# A nanobody interface with a RelE/ParE family toxin

The target was a toxin of the RelE/ParE family, from a type II toxin-antitoxin system.

Target sequence: MVRITIVRSLALEIKKKFSKSEANKILDLLYTLEESPSKGKTVGNVGGVIIRELKYKGFRFYFVTDGFVLNCMKEKELIDLLMHFVRMSDKRKQQKVIDEIKEVLRNIGPSGFV

Starting nanobody (VHH) sequence: QVQLVESGGSLVQPGGSLRLSCAASGRSISHYDVGWFRQAPGKEREFVAAIDAFDGTINYADSAKGRFTLSRDNTKNTVYLQMNSLKPDDTAVYYCAAIYITWNPGLPEDYDYWGQGTQVTVSS

This is the structural model for those sequences.
């Protein structure tokens, strides 16, 4: 069974933006991925790590998996993670990693990538 | 929806110890903020302890600090309340409660899911 982990900063943002009733609906939706891990839109693969997107009322939630744990994060945290992949890639693989990141950024939309 | 069942309540002498269990079904308990509350006859439901789902932070009521320990075992889908140095004033029905995310972990009204309770009696 895939386990979902939601980072604290995302949980705080949900509390800030939504009512108690809506926040609990959002969290229930995100946790459905334990039973249906293919749910949502695949937006790319970077260094073998699959990235998915779920949307709720204009909010975007990104899921990054190591095969056993899905880490749910917001766009900024995803971008920081992707930049770390570039810095950690060796020279022979770096262009491939960059190209894979560009595909992810294109798939998640223009508002976060200009 | 998550369903909660408390167990472990019993009669105990002052100074004794008990471990209460809050077993969850239907959902993983790890997804929820979980609180323990207690209610003595003729009194309002009182906050005891709570654990935050996202960072594992535990908050204790002043009456519980240093004597009670809240813990979570995700493999058993259970939250525990270890109660040590029990006093007659700890006599109450103990309830566990859960919600995905709470605004105020000390308020019973903030929780959506409740167990039926387990009786703890500390004889003088």
């Amino acid at each position: 069974m895939v386990r979902i982990t939601i980072v604290r900063s995302l949980a705080l943002e949900i509390k800030k933006k939504f009512s108690k009733s809506e926040a609990n609906k959002i969290l229930d939706l995100l946790y459905t991925l334990e039973e249906s891990p293919s749910k949502g839109k695949t937006v790319g693969n970077v260094g073998g790590v699959i990235i998915r997107e779920l949307k709720y009322k204009g909010f975007r939630f990104y899921f990054v998996t190591d095969g056993f744990v899905l880490n749910c994060m917001k766009e900024k945290e995803l971008i920081d993670l992707l930049m770390h992949f570039v810095r950690m890639s060796d020279k022979r693989k770096q262009q491939k990693v960059i190209d894979e990141i560009k595909e992810v950024l294109r798939n998640i939309g223009p508002s976060g990538f200009v | 929806q998550v369903q909660l069942v408390e167990s472990g309540g019993s009669l105990v002498q002052p100074g004794g110890s008990l471990r209460l269990s809050c077993a969850a079904s239907g959902r993983s308990i790890s997804h929820y903020d979980v609180g323990w509350f207690r209610q003595a006859p003729g009194k309002e439901r009182e906050f005891v302890a709570a654990i935050d789902a996202f960072d594992g932070t535990i908050n204790y009521a002043d009456s519980a600090k240093g004597r009670f320990t809240l813990s979570r075992d995700n493999t058993k889908n259970t939250v525990y309340l270890q109660m040590n140095s029990l006093k007659p004033d700890d006599t109450a029905v103990y309830y566990c409660a859960a919600i995905y995310i709470t605004w105020n972990p000390g308020l019973p009204e903030d929780y959506d899911y409740w167990g039926q309770g387990t009786q703890v009696t500390v004889s003088s």

The site was a largely helical surface of the toxin, where the nonpolar Ile6, Ala11, Ala23 and Leu27 lay among polar and charged residues, including Arg8, Lys15, Lys20, Asn24, Asp28, Tyr31 and Glu34. The nanobody met it with all three CDR loops. Residues are numbered sequentially along each chain, without an antibody numbering scheme.

All structures and binding effects described here were predicted by computation, and none was measured. Each design was made from, and compared with, the best one so far, called the template. All edits were in the binder.

## The helical face and Arg8

The first design combined F54Y and Y100V. The binder's Phe54, in CDR2, had rested on the target's Ile6, Ala11 and Leu27. Tyr100, in CDR3, had lain across the target's Asn24, Leu27, Asp28 and Tyr31, hydrogen bonding to Asp28 and, through the backbone, to Asn24. The predicted effect was strongly negative, and the complex could not be modelled reliably. Either a hydroxyl on the nonpolar patch or the loss of the tyrosine ring could have been responsible.

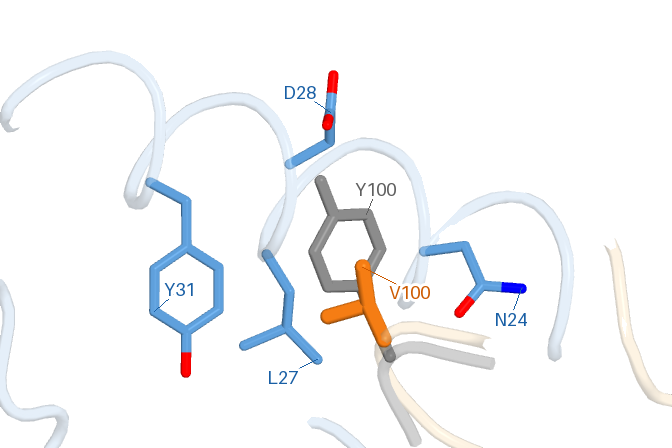
Y100V beside the target's Asn24, Leu27, Asp28 and Tyr31, with the old side chain in gray, the new one in orange and target residues in blue. Each close-up shows one of several predicted models, with close polar atoms joined by dashes; the description keeps to bonds found in a majority of the models.

D33S and D55E came next. Asp33, in CDR1, had no stable contact with the target, while Asp55, in CDR2, formed a salt bridge with the target's Arg8. Predicted binding was essentially unchanged, and the template stayed. Ser33 also made no lasting contact, and Glu55 kept the bridge while lying against the arginine, as suited a longer side chain of the same charge. Some CDR3 contacts with the target's Lys20 were rearranged.

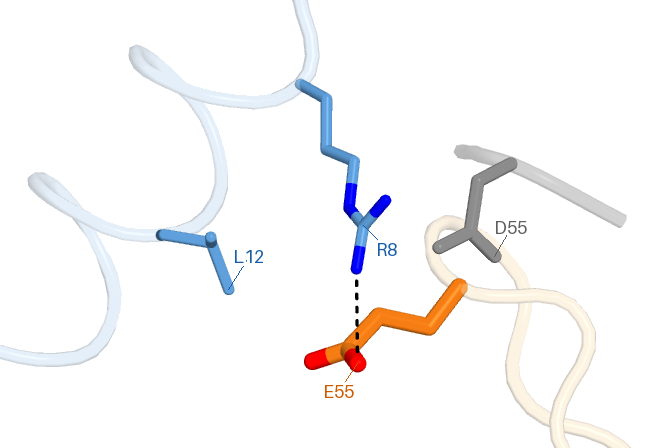
D55E with the target's Arg8 and Leu12.

Two CDR3 edits, I99A and I101F, were then made together. Ile99 had touched the target's Lys20 and Asn24, and Ile101 its Ala11, Lys15 and Leu27. This design was predicted to bind more tightly and became the template. Ala99 only grazed Lys20, but Phe101 extended the isoleucine's contacts to Ile14 and Ala23 and made a backbone hydrogen bond with Lys20. The binder's Asp112 gained a hydrogen bond to Asn24, although its Arg27 lost a salt bridge to Asp28. The larger ring probably filled the nonpolar surface better, but the contribution of each edit was not separated.

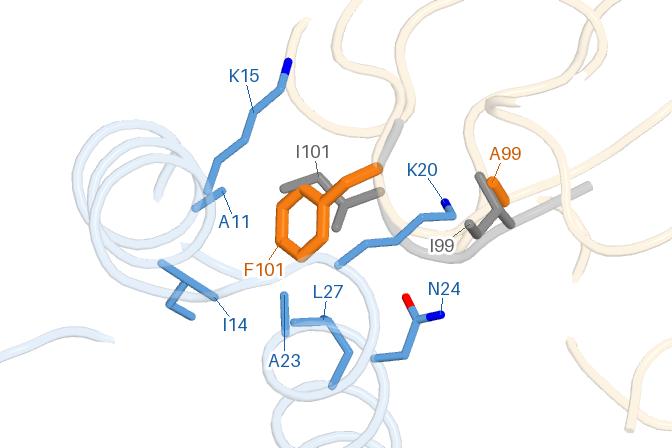
I101F and I99A among the target's Ala11, Ile14, Lys15, Lys20, Ala23, Asn24 and Leu27.

Y100L and W103E replaced two aromatic residues of CDR3. Tyr100 still spanned the target's helix from Asn24 to Tyr31, and Trp103 lay against the target's Lys15 and Lys20, hydrogen bonding to the Lys15 backbone. The pair had a large negative predicted effect. Leu100 lost the Asn24 contact and the hydrogen bond to Asp28, Glu103 scarcely reached Lys20, and Phe101 came away from Ala11, Ile14 and Leu27. New salt bridges, including those from the binder's Asp33 and Asp52 to Lys15, apparently could not replace the lost packing.

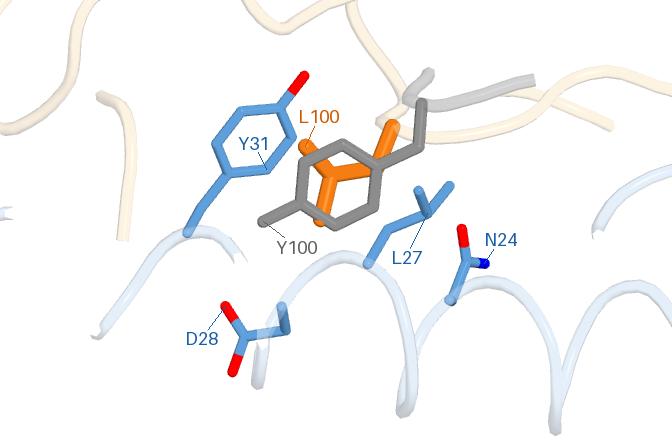
Y100L with the target's Asn24, Leu27, Asp28 and Tyr31.

## The surface around Asp28 and Tyr31

H31I was paired with Y100S. The binder's His31, in CDR1, had touched the target's Tyr31 and hydrogen bonded to its Glu34, while Tyr100 met the same tyrosine and bonded to Asp28. Binding was predicted to be far weaker, and no dependable pose emerged. Isoleucine has no side-chain hydrogen bond to offer, and serine is much shorter than tyrosine, so either edit may have undermined this region.

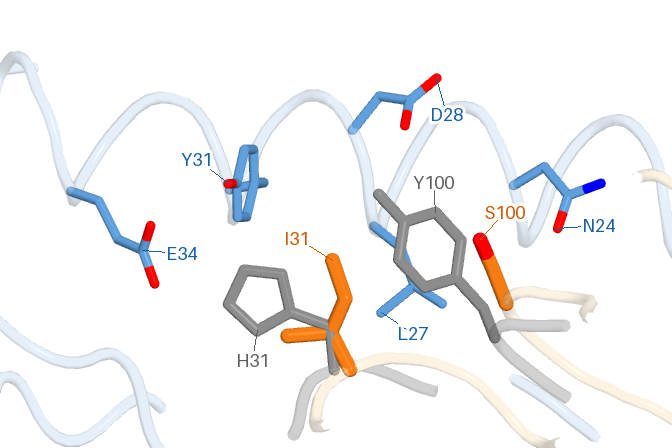
Y100S and H31I near the target's Asn24, Leu27, Asp28, Tyr31 and Glu34.

R27Y changed a CDR1 arginine that, in this template, only brushed the target's Tyr31. The predicted effect was neutral, and the edit was not kept. Tyr27 found no persistent partner, which suggested that the position contributed little in this setting.

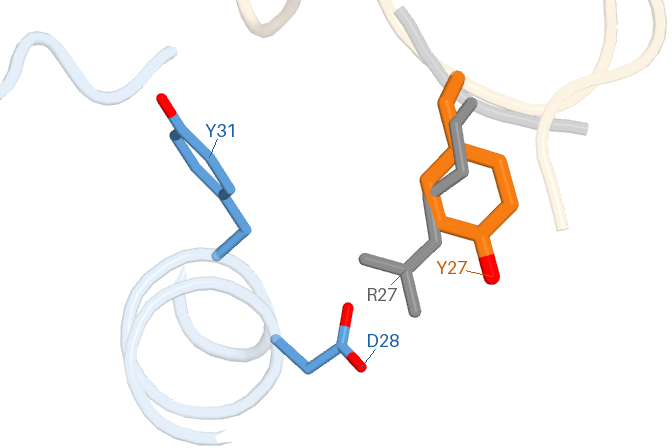
R27Y with the target's Asp28 and Tyr31.

Y100R, made alone, exchanged the ring that covered the target's Asn24, Leu27, Asp28 and Tyr31 for a flexible, positively charged side chain. The design was predicted to bind more weakly. Arg100 formed a salt bridge with Asp28 and still touched the other residues, but the binder's Asp112 lost its hydrogen bond to Asn24. Complementary charge seemed an incomplete substitute for a flat ring carrying a hydroxyl.

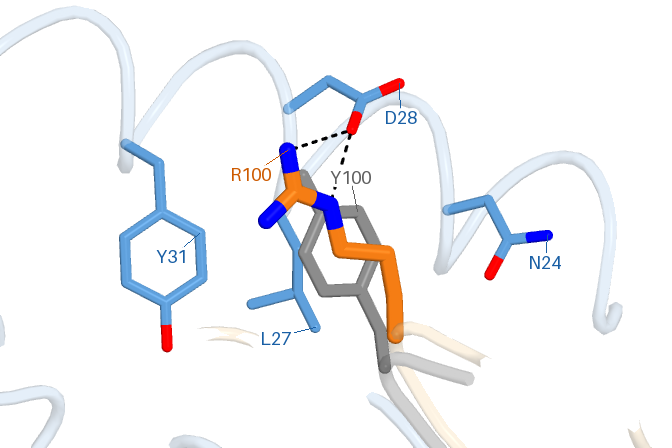
Y100R against the target's Asn24, Leu27, Asp28 and Tyr31.

## The CDR1 and CDR2 margins

The next design joined S28P to D55E. The binder's Ser28, in CDR1, had no regular partner on the target, and Asp55 both touched the target's Arg8 and formed a salt bridge with it. The predicted effect was positive, and both edits entered the template. Pro28 reached the target's Arg3, on a strand, while Glu55 stayed against Arg8 without the bridge. Proline may have helped through the new contact or by stiffening the loop, although it was never tested alone.

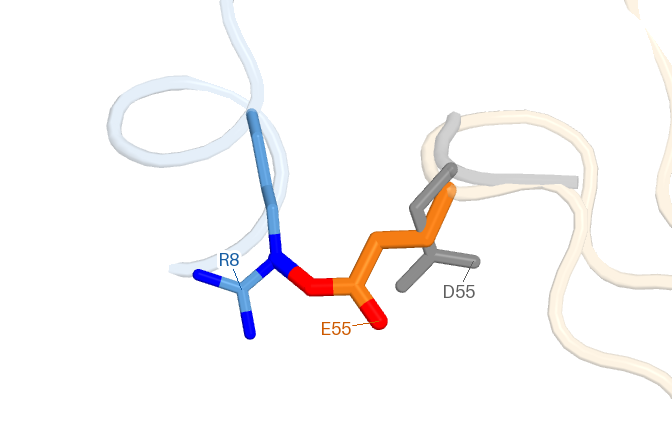
D55E beside the target's Arg8.

## CDR3 and the helical contacts from Lys15 to Tyr31

T102S and D112Q both altered CDR3. Thr102 had made a backbone hydrogen bond with the target's Lys15, and Asp112 had a salt bridge to the target's Lys20 and a hydrogen bond to its Asn24. Predicted binding fell sharply. Ser102 and Gln112 kept only marginal contact with Lys15 and Asn24, respectively. The binder's Asp110 took up a salt bridge with Lys20, but both it and Phe101 lost their backbone hydrogen bonds to that lysine. Removing the charge at 112 may have unsettled the loop, though the serine could also have contributed.

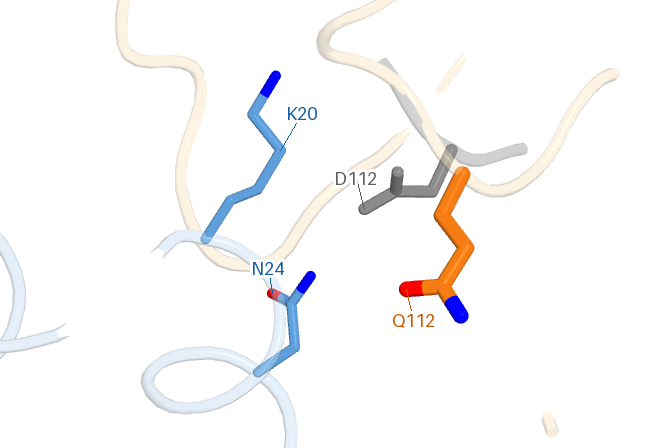
D112Q with the target's Lys20 and Asn24.

G106R introduced a long, charged side chain at a CDR3 position with no consistent target contact. It made no appreciable difference to predicted binding, and the template retained glycine. Arg106 also stayed clear of the toxin, which probably explained the tolerance.

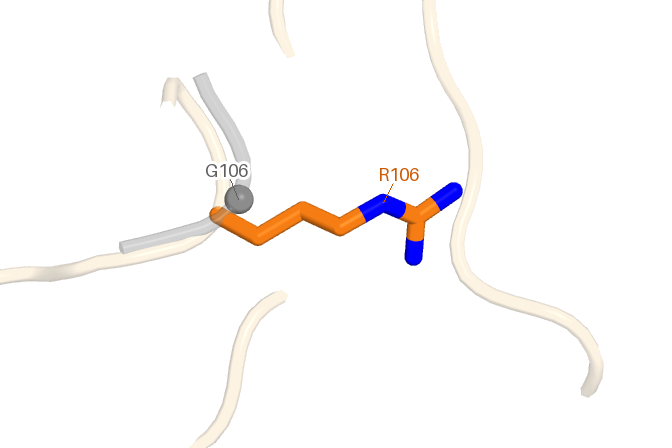
G106R, with no target residue close enough to be drawn.

R27K and Y100M changed two binder residues that met the target's Asp28. In the current template Arg27 again formed a salt bridge with it, while Tyr100 supplied its hydrogen bond. This design was predicted to bind much more weakly. Lys27 had no steady partner, and Met100 touched Leu27, Asp28 and Tyr31 but neither reached Asn24 nor made the hydrogen bond. The contacts of Pro28 with Arg3 and of Asp112 with Asn24 also disappeared. As with leucine, nonpolar bulk appeared to reproduce only part of the tyrosine's role, although the lysine may have shared the blame.

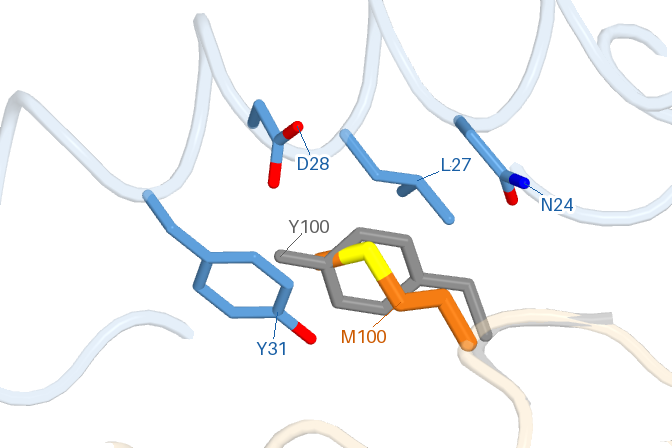
Y100M with the target's Asn24, Leu27, Asp28 and Tyr31.

D110Y and D112R removed two acidic residues from CDR3. Asp110 had a backbone hydrogen bond with the target's Lys20, and Asp112 engaged both Lys20 and Asn24. The predicted effect was severely negative, with no trustworthy placement of the binder. A positive charge beside the lysine would plausibly be repelled, and with Asp110 gone that residue could no longer provide a substitute salt bridge.

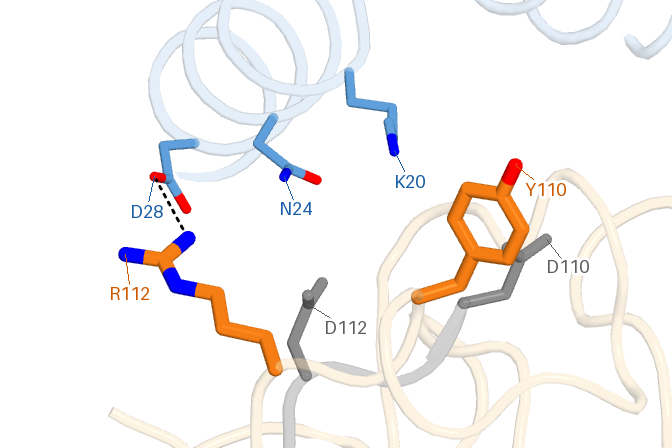
D112R and D110Y near the target's Lys20, Asn24 and Asp28.

Y100V was then made by itself, removing the ring that lay across the target's Asn24, Leu27, Asp28 and Tyr31. Far weaker binding was predicted, and the binding geometry became uncertain. Valine was probably too short to cover this surface, and its side chain could not hydrogen bond to Asp28. This edit could therefore have accounted for the first design's result, leaving the effect of F54Y unknown.

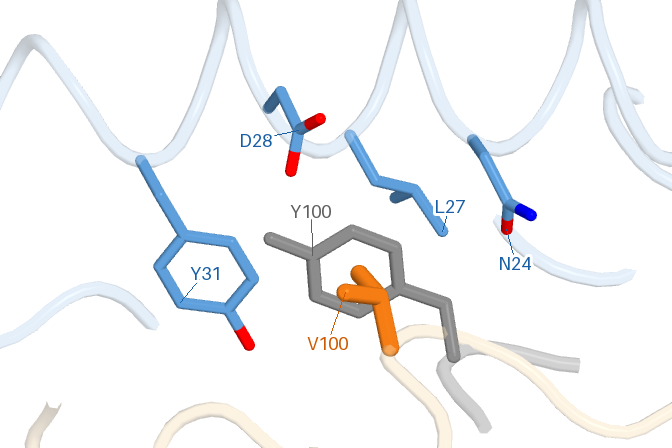
Y100V with the target's Asn24, Leu27, Asp28 and Tyr31.

W103R was combined with D112Y. Trp103 had rested against the target's Lys15 and Lys20 and bonded to the Lys15 backbone, while Asp112 paired with Lys20 and Asn24. The predicted effect was heavily negative, and the modelling settled on no credible complex. The edits put a positive charge near the lysines while removing a negative one, a likely electrostatic penalty on top of losing the tryptophan's broad surface.

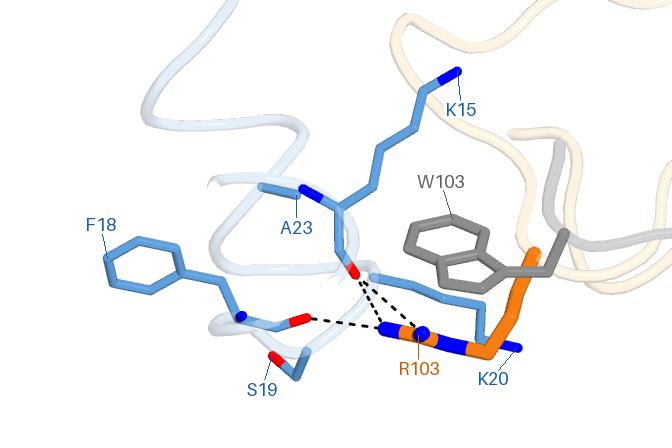
W103R near the target's Lys15, Phe18, Ser19, Lys20 and Ala23.

A99Q and T102D followed. The binder's Ala99 had only light contact with the target's Lys20, and Thr102 had its backbone hydrogen bond with Lys15. The design was predicted to bind far more weakly. Both contacts survived, but Phe101 lost its contact with Lys15 and its backbone bond to Lys20, and Trp103 lost its bond to the Lys15 backbone. One or both edits seemed to have displaced the neighboring aromatic residues.

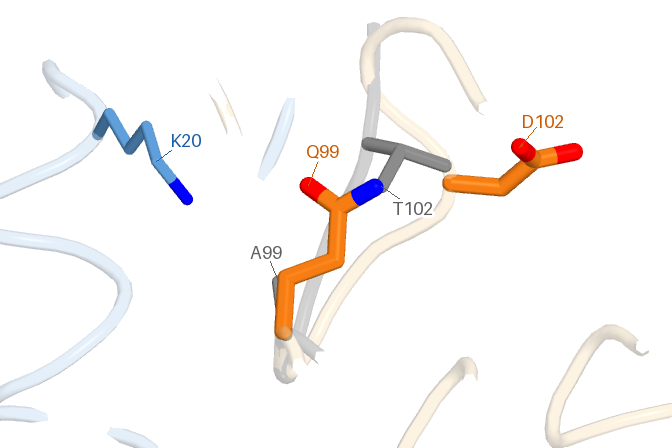
T102D and A99Q with the target's Lys20.

D112Y, on its own, replaced the carboxylate that engaged the target's Lys20 and Asn24. A large negative effect was predicted. Tyr112 touched Asn24 but made neither polar interaction. As in the glutamine design, Asp110 formed a salt bridge with Lys20 while the backbone bonds from Phe101 and Asp110 to that lysine were lost. Pro28 also left Arg3, and a regained backbone bond between Tyr100 and Asn24 did not compensate. Together, the variants at 112 suggested that aspartate helped hold CDR3 in position.

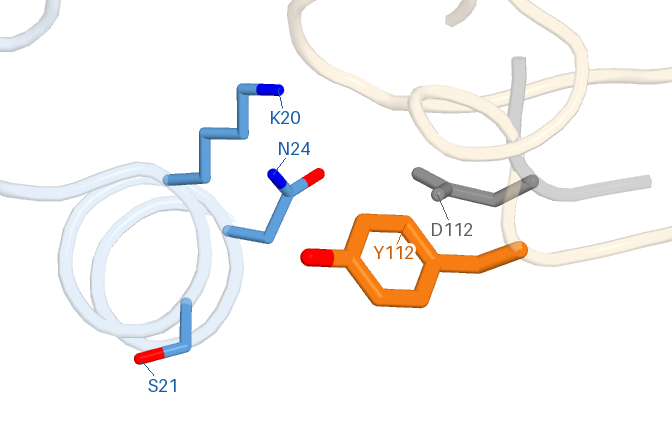
D112Y with the target's Lys20, Ser21 and Asn24.

## The CDR1 periphery

D33S was made alone, at a binder position that had no stable contact with the target. The predicted effect was positive, and the edit was kept. Ser33 made no lasting contact either, so the contacts did not explain the gain. The same edit had brought no net change when paired with D55E in the starting design, so its benefit may have depended on context.

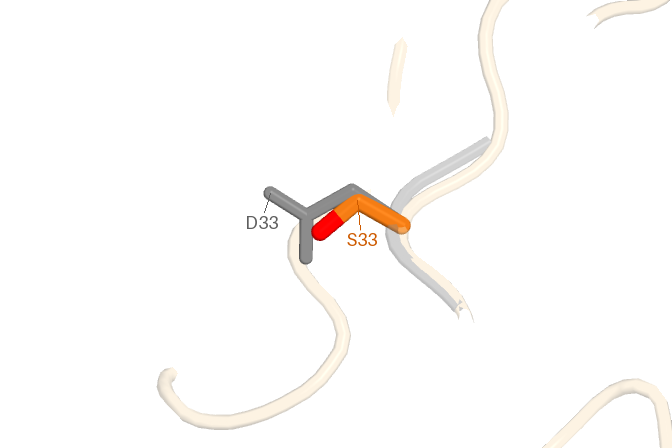
D33S, with no target residue near enough to be shown.

## The assembled interface

That last design was the best overall, carrying S28P, D33S, D55E, I99A and I101F. It was predicted to bind far more tightly than the starting nanobody, with moderate confidence in the modelled interface.

Final sequence: QVQLVESGGSLVQPGGSLRLSCAASGRPISHYSVGWFRQAPGKEREFVAAIDAFEGTINYADSAKGRFTLSRDNTKNTVYLQMNSLKPDDTAVYYCAAAYFTWNPGLPEDYDYWGQGTQVTVSS

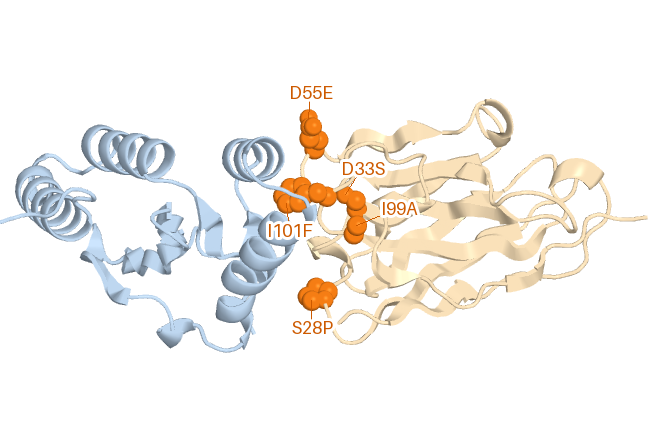
The final complex, with the target in pale blue, the binder in pale orange and the side chains that differ from the start as orange spheres.

The predictions favored an interface carried by CDR3, with the clearest evidence at binder positions 100 and 112. Tyrosine at 100 covered the target's helix from Asn24 to Tyr31 and hydrogen bonded to Asp28, while aspartate at 112 engaged Lys20 and Asn24. Paired edits also supported phenylalanine at 101 on the nonpolar surface around Ala11, Ile14, Ala23 and Leu27, with a small alanine at 99, threonine at 102 and tryptophan at 103 against the target's lysines.

Around this core, the favored design placed the binder's Pro28 against Arg3, His31 against Tyr31 and Glu34, and Phe54 on Ile6, Ala11 and Leu27, although none of these was tested in isolation. Its Glu55 touched Leu12 and again formed a salt bridge with Arg8. Serine was preferred at 33, and position 106 tolerated arginine.

The predictions argued against aliphatic, small or charged replacements for Tyr100, against losing the negative charge at 112 and, less directly, against charged residues at 102 and 103. New salt bridges did not rescue designs that gave up aromatic packing or the backbone hydrogen bonds to the target's Lys20.